# Mutating a Nanobody Against an Acyl Carrier Protein

The target is an acyl carrier protein from Alphaproteobacteria, a member of the family that shuttles growing acyl chains between enzymes.

Target sequence: MTTPLTDAETLRAWLKSYISAVLDLEADTVSTAVPFDSYGLDSVEAVIMAGVMEEEFSIRIDPTMVFEDPSIDGLVKALQGAGLVR

Starting nanobody: QVQLVESGGGLVQSGDSLRLSCTASGRTFNLLIMGWYRQAPGKRRELVADIVISGYTRYADSVKGRFTISRDNTKDTVYLQMNSLKPEDTAVYYCNAYEYRINLQYWGKGTQVTVSS

Predicted complex (target, then binder):
């Protein structure tokens, strides 16, 4: 049995919402194009986020993938390339 | 459990270099992030630098261009090369490691770095 893949737009919205909640920011002020540390998400928090995303979307993520291109857009692109997001 | 042992601290003059080492032992196979924090008297502990097992690095603004973090995954050892030291760098430097999945952080006992003018 396979679970339908989450689309990129859904994943971007989720990531913006998650980051804004964790950092107490307005969601629409979280840019998808800038590095995570630009708005204060540290390395450990980014790895924890990857774990929460695994549970939310029922996918398995190599945690180092978060750091390949460490932005929302970069992470979504990496997950699409791995066949985990459409 | 994981034990972290630091070495390489000491007393140096302004402009000198030091290299800190920290070796992890025990169950070390999931130490995703290792790094260095420092605490000066009367100040909060602050991140100096960290490094992910993949090689991704991050530095505090106050040390960029002067300090370099590196990691030897075959020896479970993280290094901090500290160049162009300033009196403001005087602190106890603590090794830190983050174990993925169980979300535990481990801390060394600290090593003193003192930079005189």
């Amino acid at each position: 049995m396979t679970t339908p893949l989450t689309d990129a737009e859904t994943l971007r919205a989720w990531l913006k919402s998650y980051i804004s909640a964790v950092l107490d920011l307005e969601a629409d002020t979280v840019s998808t194009a800038v590095p995570f540390d630009s708005y204060g998400l540290d390395s450990v928090e980014a790895v924890i986020m990857a774990g929460v995303m695994e549970e939310e979307f029922s996918i398995r993520i190599d945690p180092t993938m978060v750091f390949e291109d460490p932005s929302i857009d970069g992470l979504v692109k990496a997950l699409q390339g791995a066949g985990l997001v459409r | 459990q994981v034990q972290l042992v630091e070495s390489g601290g000491g007393l140096v003059q302004s402009g000198d270099s030091l290299r800190l080492s920290c070796t992890a032992s025990g169950r070390t196979f999931n130490l995703l992030i290792m790094g260095w924090y420092r605490q000066a008297p009367g100040k909060r502990r602050e991140l100096v630098a960290d490094i992910v097992i993949s090689g991704y690095t991050r530095y505090a603004d106050s040390v960029k261009g002067r300090f370099t973090i590196s990691r030897d995954n075959t020896k479970d050892t993280v290094y901090l090369q500290m160049n162009s030291l300033k009196p403001e760098d005087t602190a106890v430097y603590y090794c830190n490691a983050y174990e993925y999945r169980i979300n535990l952080q481990y801390w060394g006992k600290g090593t003193q770095v003192t930079v005189s003018s």

The site is mostly helical, with some loop residues, and lies between target D37 and P70. Numbering is sequential along each chain and follows no antibody scheme. Each mutant is built on the best design so far, called the template, and compared with it. All structures here are modeled, so every effect on binding is a prediction, not a measurement.

## 1. Y98R

Y98R, in CDR3, is predicted to weaken binding. Neither the starting nanobody nor this mutant settles into a reliable binding position, so contacts cannot explain the difference.

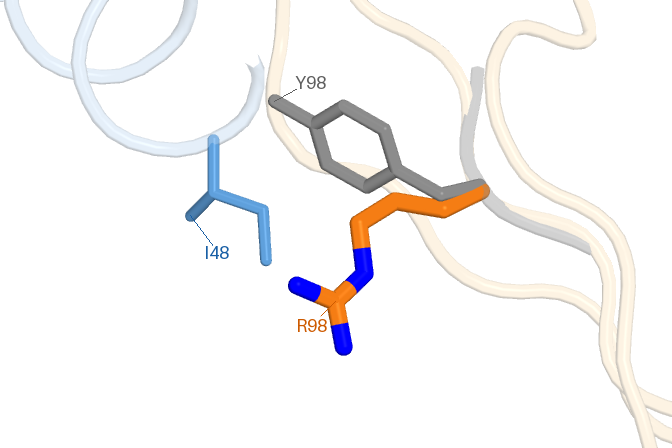
Y98R near target I48, with the old binder overlaid on the new pose; close-ups show old side chains gray, new ones orange and target residues blue. The close-ups each come from a single predicted structure, whose polar contacts are dashed; the text counts only contacts that most of the models share.

## 2. R58L

Against the target, the CDR2 mutant R58L is expected to perform far better than the template. A well-defined complex appears, with leucine resting against target D37 and D42. Arginine might seem the natural partner for these aspartates, but a shorter, less flexible side chain apparently fits better. R58L becomes the template.

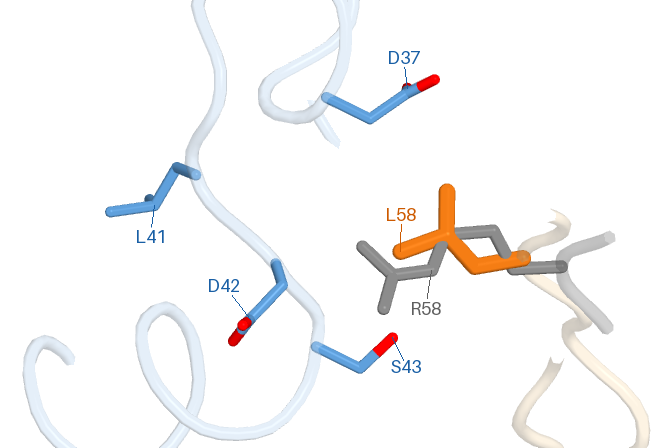
R58L beside target D37, L41, D42 and S43.

## 3. S54R and R101I

By the model's reckoning, combining S54R in CDR2 with R101I in CDR3 gives a far weaker binder. Binder S54 lies against target T64, while R101 has no consistent partner. The mutant cannot be placed reliably. Arginine may crowd T64, but the two mutations cannot be judged separately.

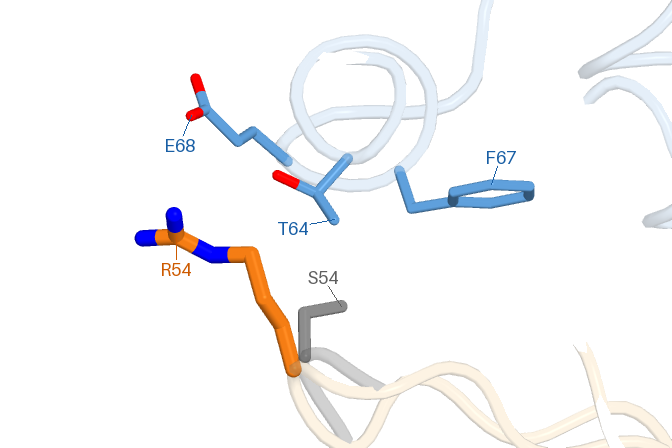
S54R, overlaid on the template's pose, near target T64, F67 and E68.

## 4. I33L

Next to the template, the CDR1 mutant I33L is predicted to bind worse. Both isomers contact target S43 and V44, although binder L58 loses touch with target D42. Moving the side-chain branch one carbon outward may disturb a close fit.

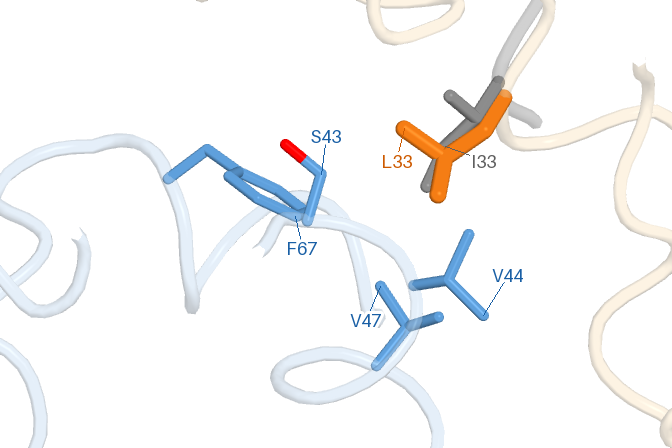
I33L among target S43, V44, V47 and F67.

## 5. Y98R

On the R58L template, the predicted effect of Y98R is to weaken binding greatly. The tyrosine covers target V44, V47 and I48; with arginine, the complex becomes uncertain. This nonpolar patch probably offers little to offset the cost of burying a charge.

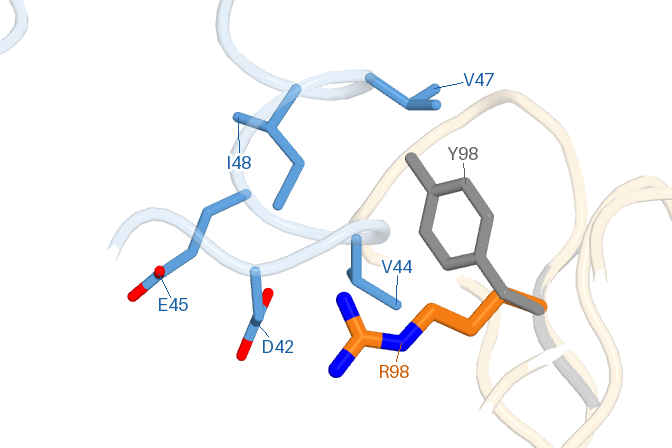
Y98R, overlaid on the template's pose, near target V44, V47 and I48.

## 6. I33N and Y98M

The form carrying I33N and Y98M performs far worse than the template in the model. The original residues together cover target S43, V44, V47 and I48, whereas the mutant has no dependable placement. A polar amide at 33, the loss of the ring at 98, or both could be responsible.

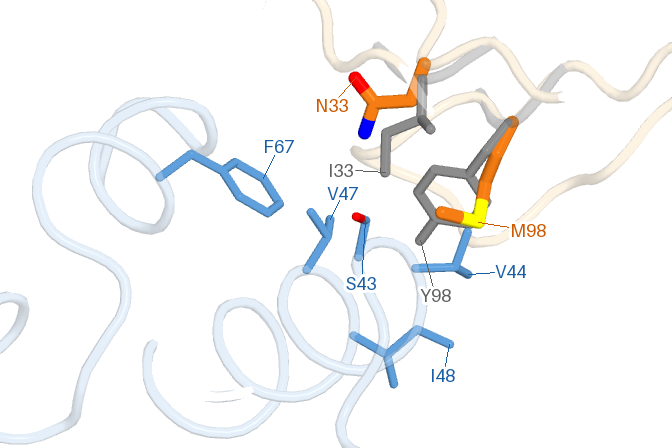
I33N and Y98M, overlaid on the template's pose, near target S43, V44, V47 and I48.

## 7. L32P and L58G

The model rates L32P in CDR1, together with L58G, as a far weaker binder. Binder L32 contacts target V47 and P63, and L58 meets target D37 and D42. No clear complex survives their replacement. Proline restricts the backbone and glycine removes a side chain, and either change could contribute.

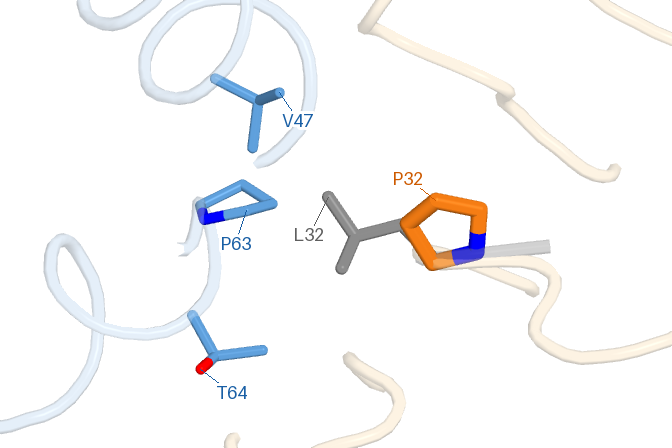
L32P, overlaid on the template's pose, near target V47, P63 and T64.

## 8. I33V

Compared with the template, I33V is expected to bind better. Valine keeps the contacts with target S43 and V44. Elsewhere, binder framework residue Y37 gains a hydrogen bond to target D42, and binder D50 gains one to the target S43 backbone, despite approaching the like charge of D42.

Valine retains isoleucine's branch near the backbone but is one carbon smaller, which may let the surfaces settle closer. I33V joins R58L in the template.

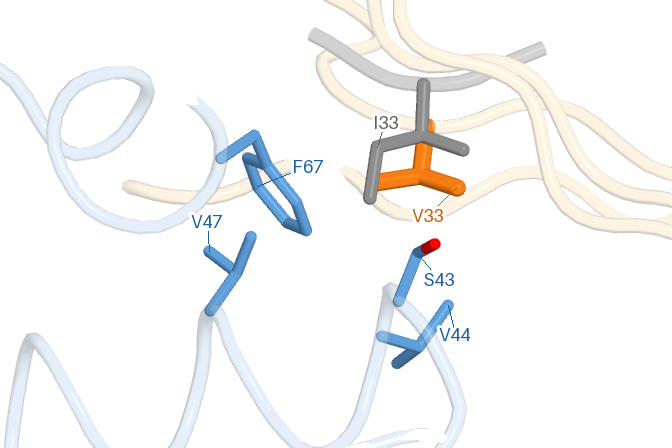
I33V among target S43, V44, V47 and F67.

## 9. Y56N

In CDR2, Y56N lowers the predicted binding strength. Tyrosine lies against target F67 and P70, whereas asparagine reaches only F67. A broad ring probably suits these cyclic, nonpolar side chains better than a short amide.

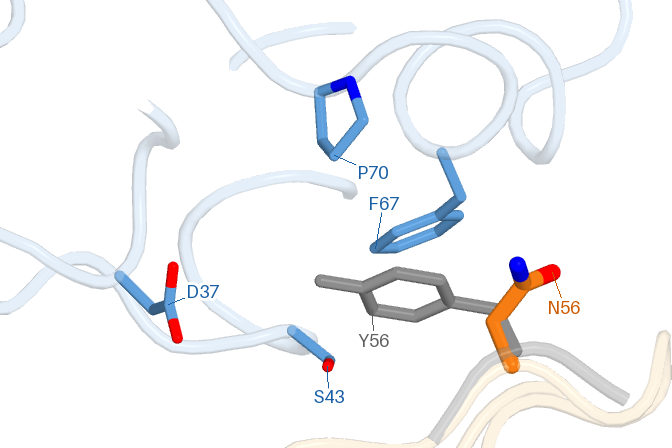
Y56N near target F67 and P70.

## 10. L58G

Against the target, L58G alone is predicted to perform worse than the template. Leucine's contact with target D37 disappears, and glycine finds no lasting partner. The hydrogen bonds from binder Y37 to target D42 and from binder D50 to the target S43 backbone also vanish, suggesting that leucine helps seat its neighbors.

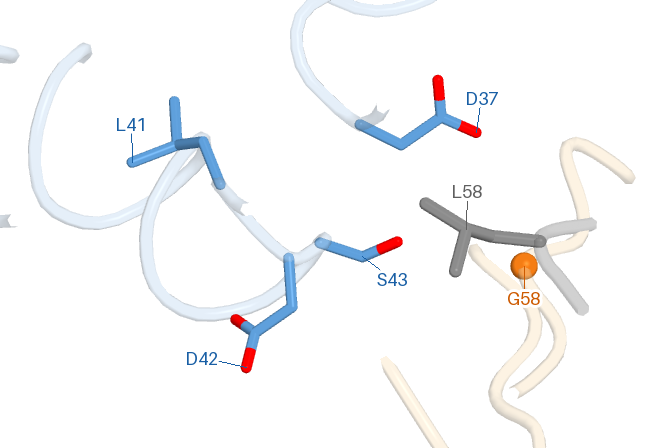
L58G beside target D37, L41, D42 and S43.

## 11. Y98H

By the model's estimate, Y98H is a far weaker binder. The tyrosine's contacts with target V44, V47 and I48 give way to an uncertain placement. Histidine is aromatic but smaller and more polar, so aromaticity alone seems insufficient here.

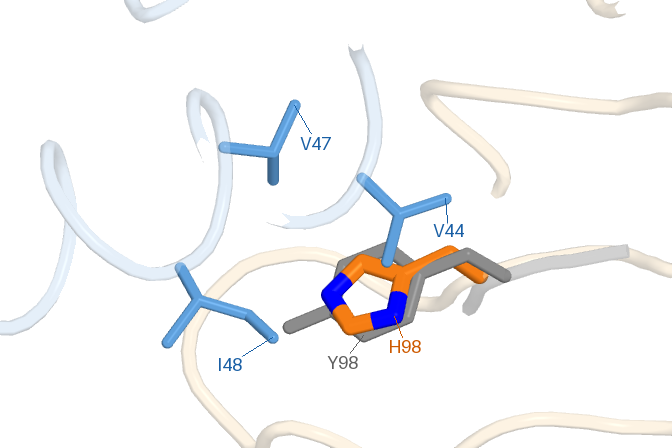
Y98H near target V44, V47 and I48.

## 12. Y56D

Next to the template, Y56D binds far worse in the model. Like asparagine, aspartate keeps target F67 and loses P70, so contacts alone do not explain the larger penalty. A negative charge beside a nonpolar ring, on an already acidic target, is a plausible cause.

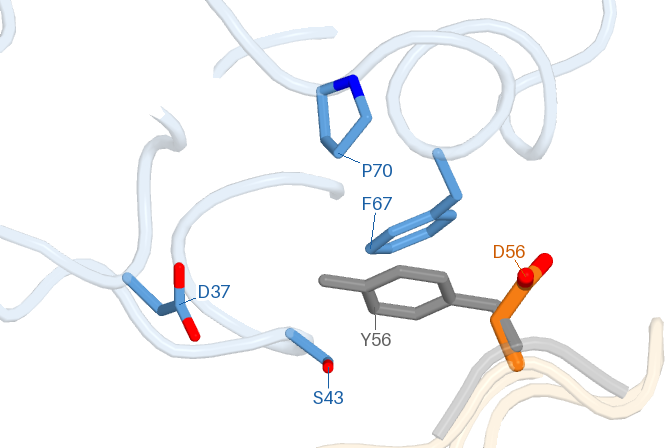
Y56D near target F67 and P70.

## 13. D50N

The CDR2 mutation D50N is expected to weaken binding sharply. Aspartate rests against target S43 and hydrogen-bonds to its side chain and backbone. Asparagine would remove the repulsion from target D42, yet it yields no reliable complex. The carboxylate's ability to accept hydrogen bonds at both oxygens may outweigh that repulsion.

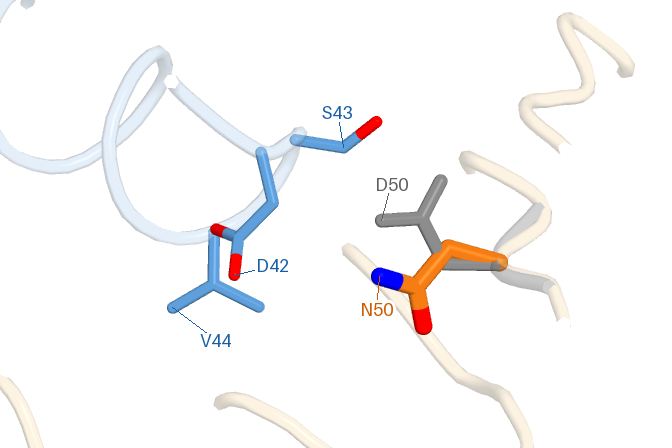
D50N, overlaid on the template's pose, near target D42, S43 and V44.

## 14. Y98P

Against the target, the Y98P form is predicted to perform far worse than the template. Tyrosine spans target V44, V47 and I48, while proline leaves the binding position unresolved. Although nonpolar, proline probably lacks the reach to cover this patch and may distort the backbone.

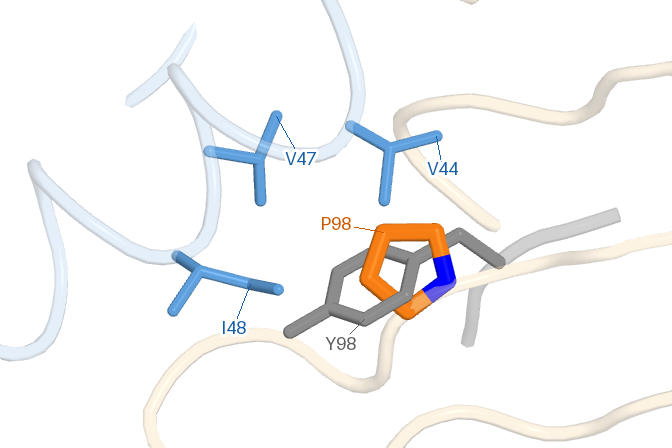
Y98P near target V44, V47 and I48.

## 15. L32H and N103W

By the model's reckoning, L32H with the CDR3 mutation N103W makes a stronger binder. Histidine keeps target P63 but gives up V47, which binder V33 now reaches. Where asparagine had no stable contact, tryptophan lies across target I48, G51 and V52. Binder Y100 also gains contact with target A50 and a hydrogen bond to its backbone.

Glycine leaves an opening on a helix that can accommodate a large ring, so tryptophan is a plausible contributor, but neither mutation is tested alone. Both enter the template.

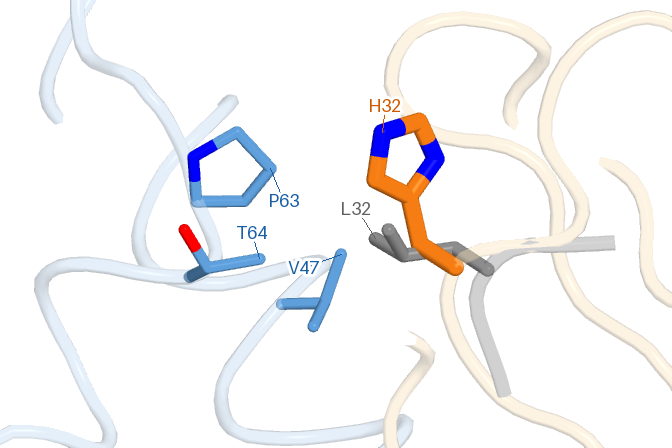
L32H near target V47, P63 and T64.

## 16. Y100D

Compared with the template, the CDR3 mutant Y100D is predicted to bind far worse. Tyrosine nestles among target V47, A50, G51, E54 and P63, hydrogen-bonding to E54 and to the backbones of A50 and I61. Aspartate only grazes V47 and P63, and binder V33 loses target V47. The short side chain probably leaves this pocket unfilled while bringing negative charge toward E54.

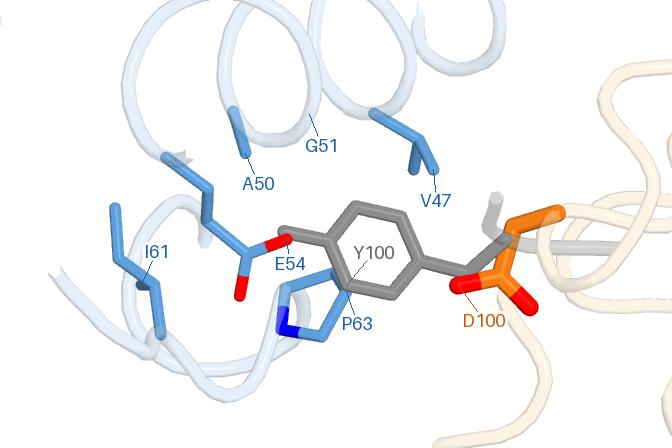
Y100D among target V47, A50, G51, E54, I61 and P63.

## What the predictions favor

The best design is mutant 15, carrying L32H, I33V, R58L and N103W. It forms a confidently modeled interface and is predicted to bind far better than the starting nanobody.

Final sequence: QVQLVESGGGLVQSGDSLRLSCTASGRTFNLHVMGWYRQAPGKRRELVADIVISGYTLYADSVKGRFTISRDNTKDTVYLQMNSLKPEDTAVYYCNAYEYRIWLQYWGKGTQVTVSS

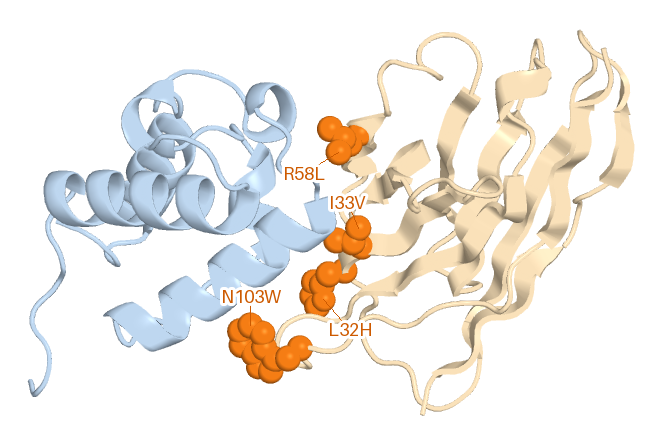
The final complex, with the target pale blue, the binder pale orange and side chains that differ from the start as orange spheres.

The predictions favor large aromatic side chains over the target's nonpolar surfaces: binder Y98 over V44, V47 and I48, Y56 against F67 and P70, and Y100 between V47 and P63, where it also forms hydrogen bonds. Binder W103 extends this coverage, although its benefit is seen only together with H32.

Around target D37, D42 and S43, the preferred binder residues are a compact valine at 33, leucine at 58 and a hydrogen-bond-accepting aspartate at 50, with Y37 bonding to target D42. Binder R101 also forms a salt bridge with target E54, near the like-charged target R60, but its value is not tested alone.

The changes to avoid are smaller or charged replacements for the interface tyrosines, leucine at 33, arginine or glycine at 58, and asparagine at 50. On this acidic target, the models appear to reward shape and hydrogen bonding more than simple charge matching.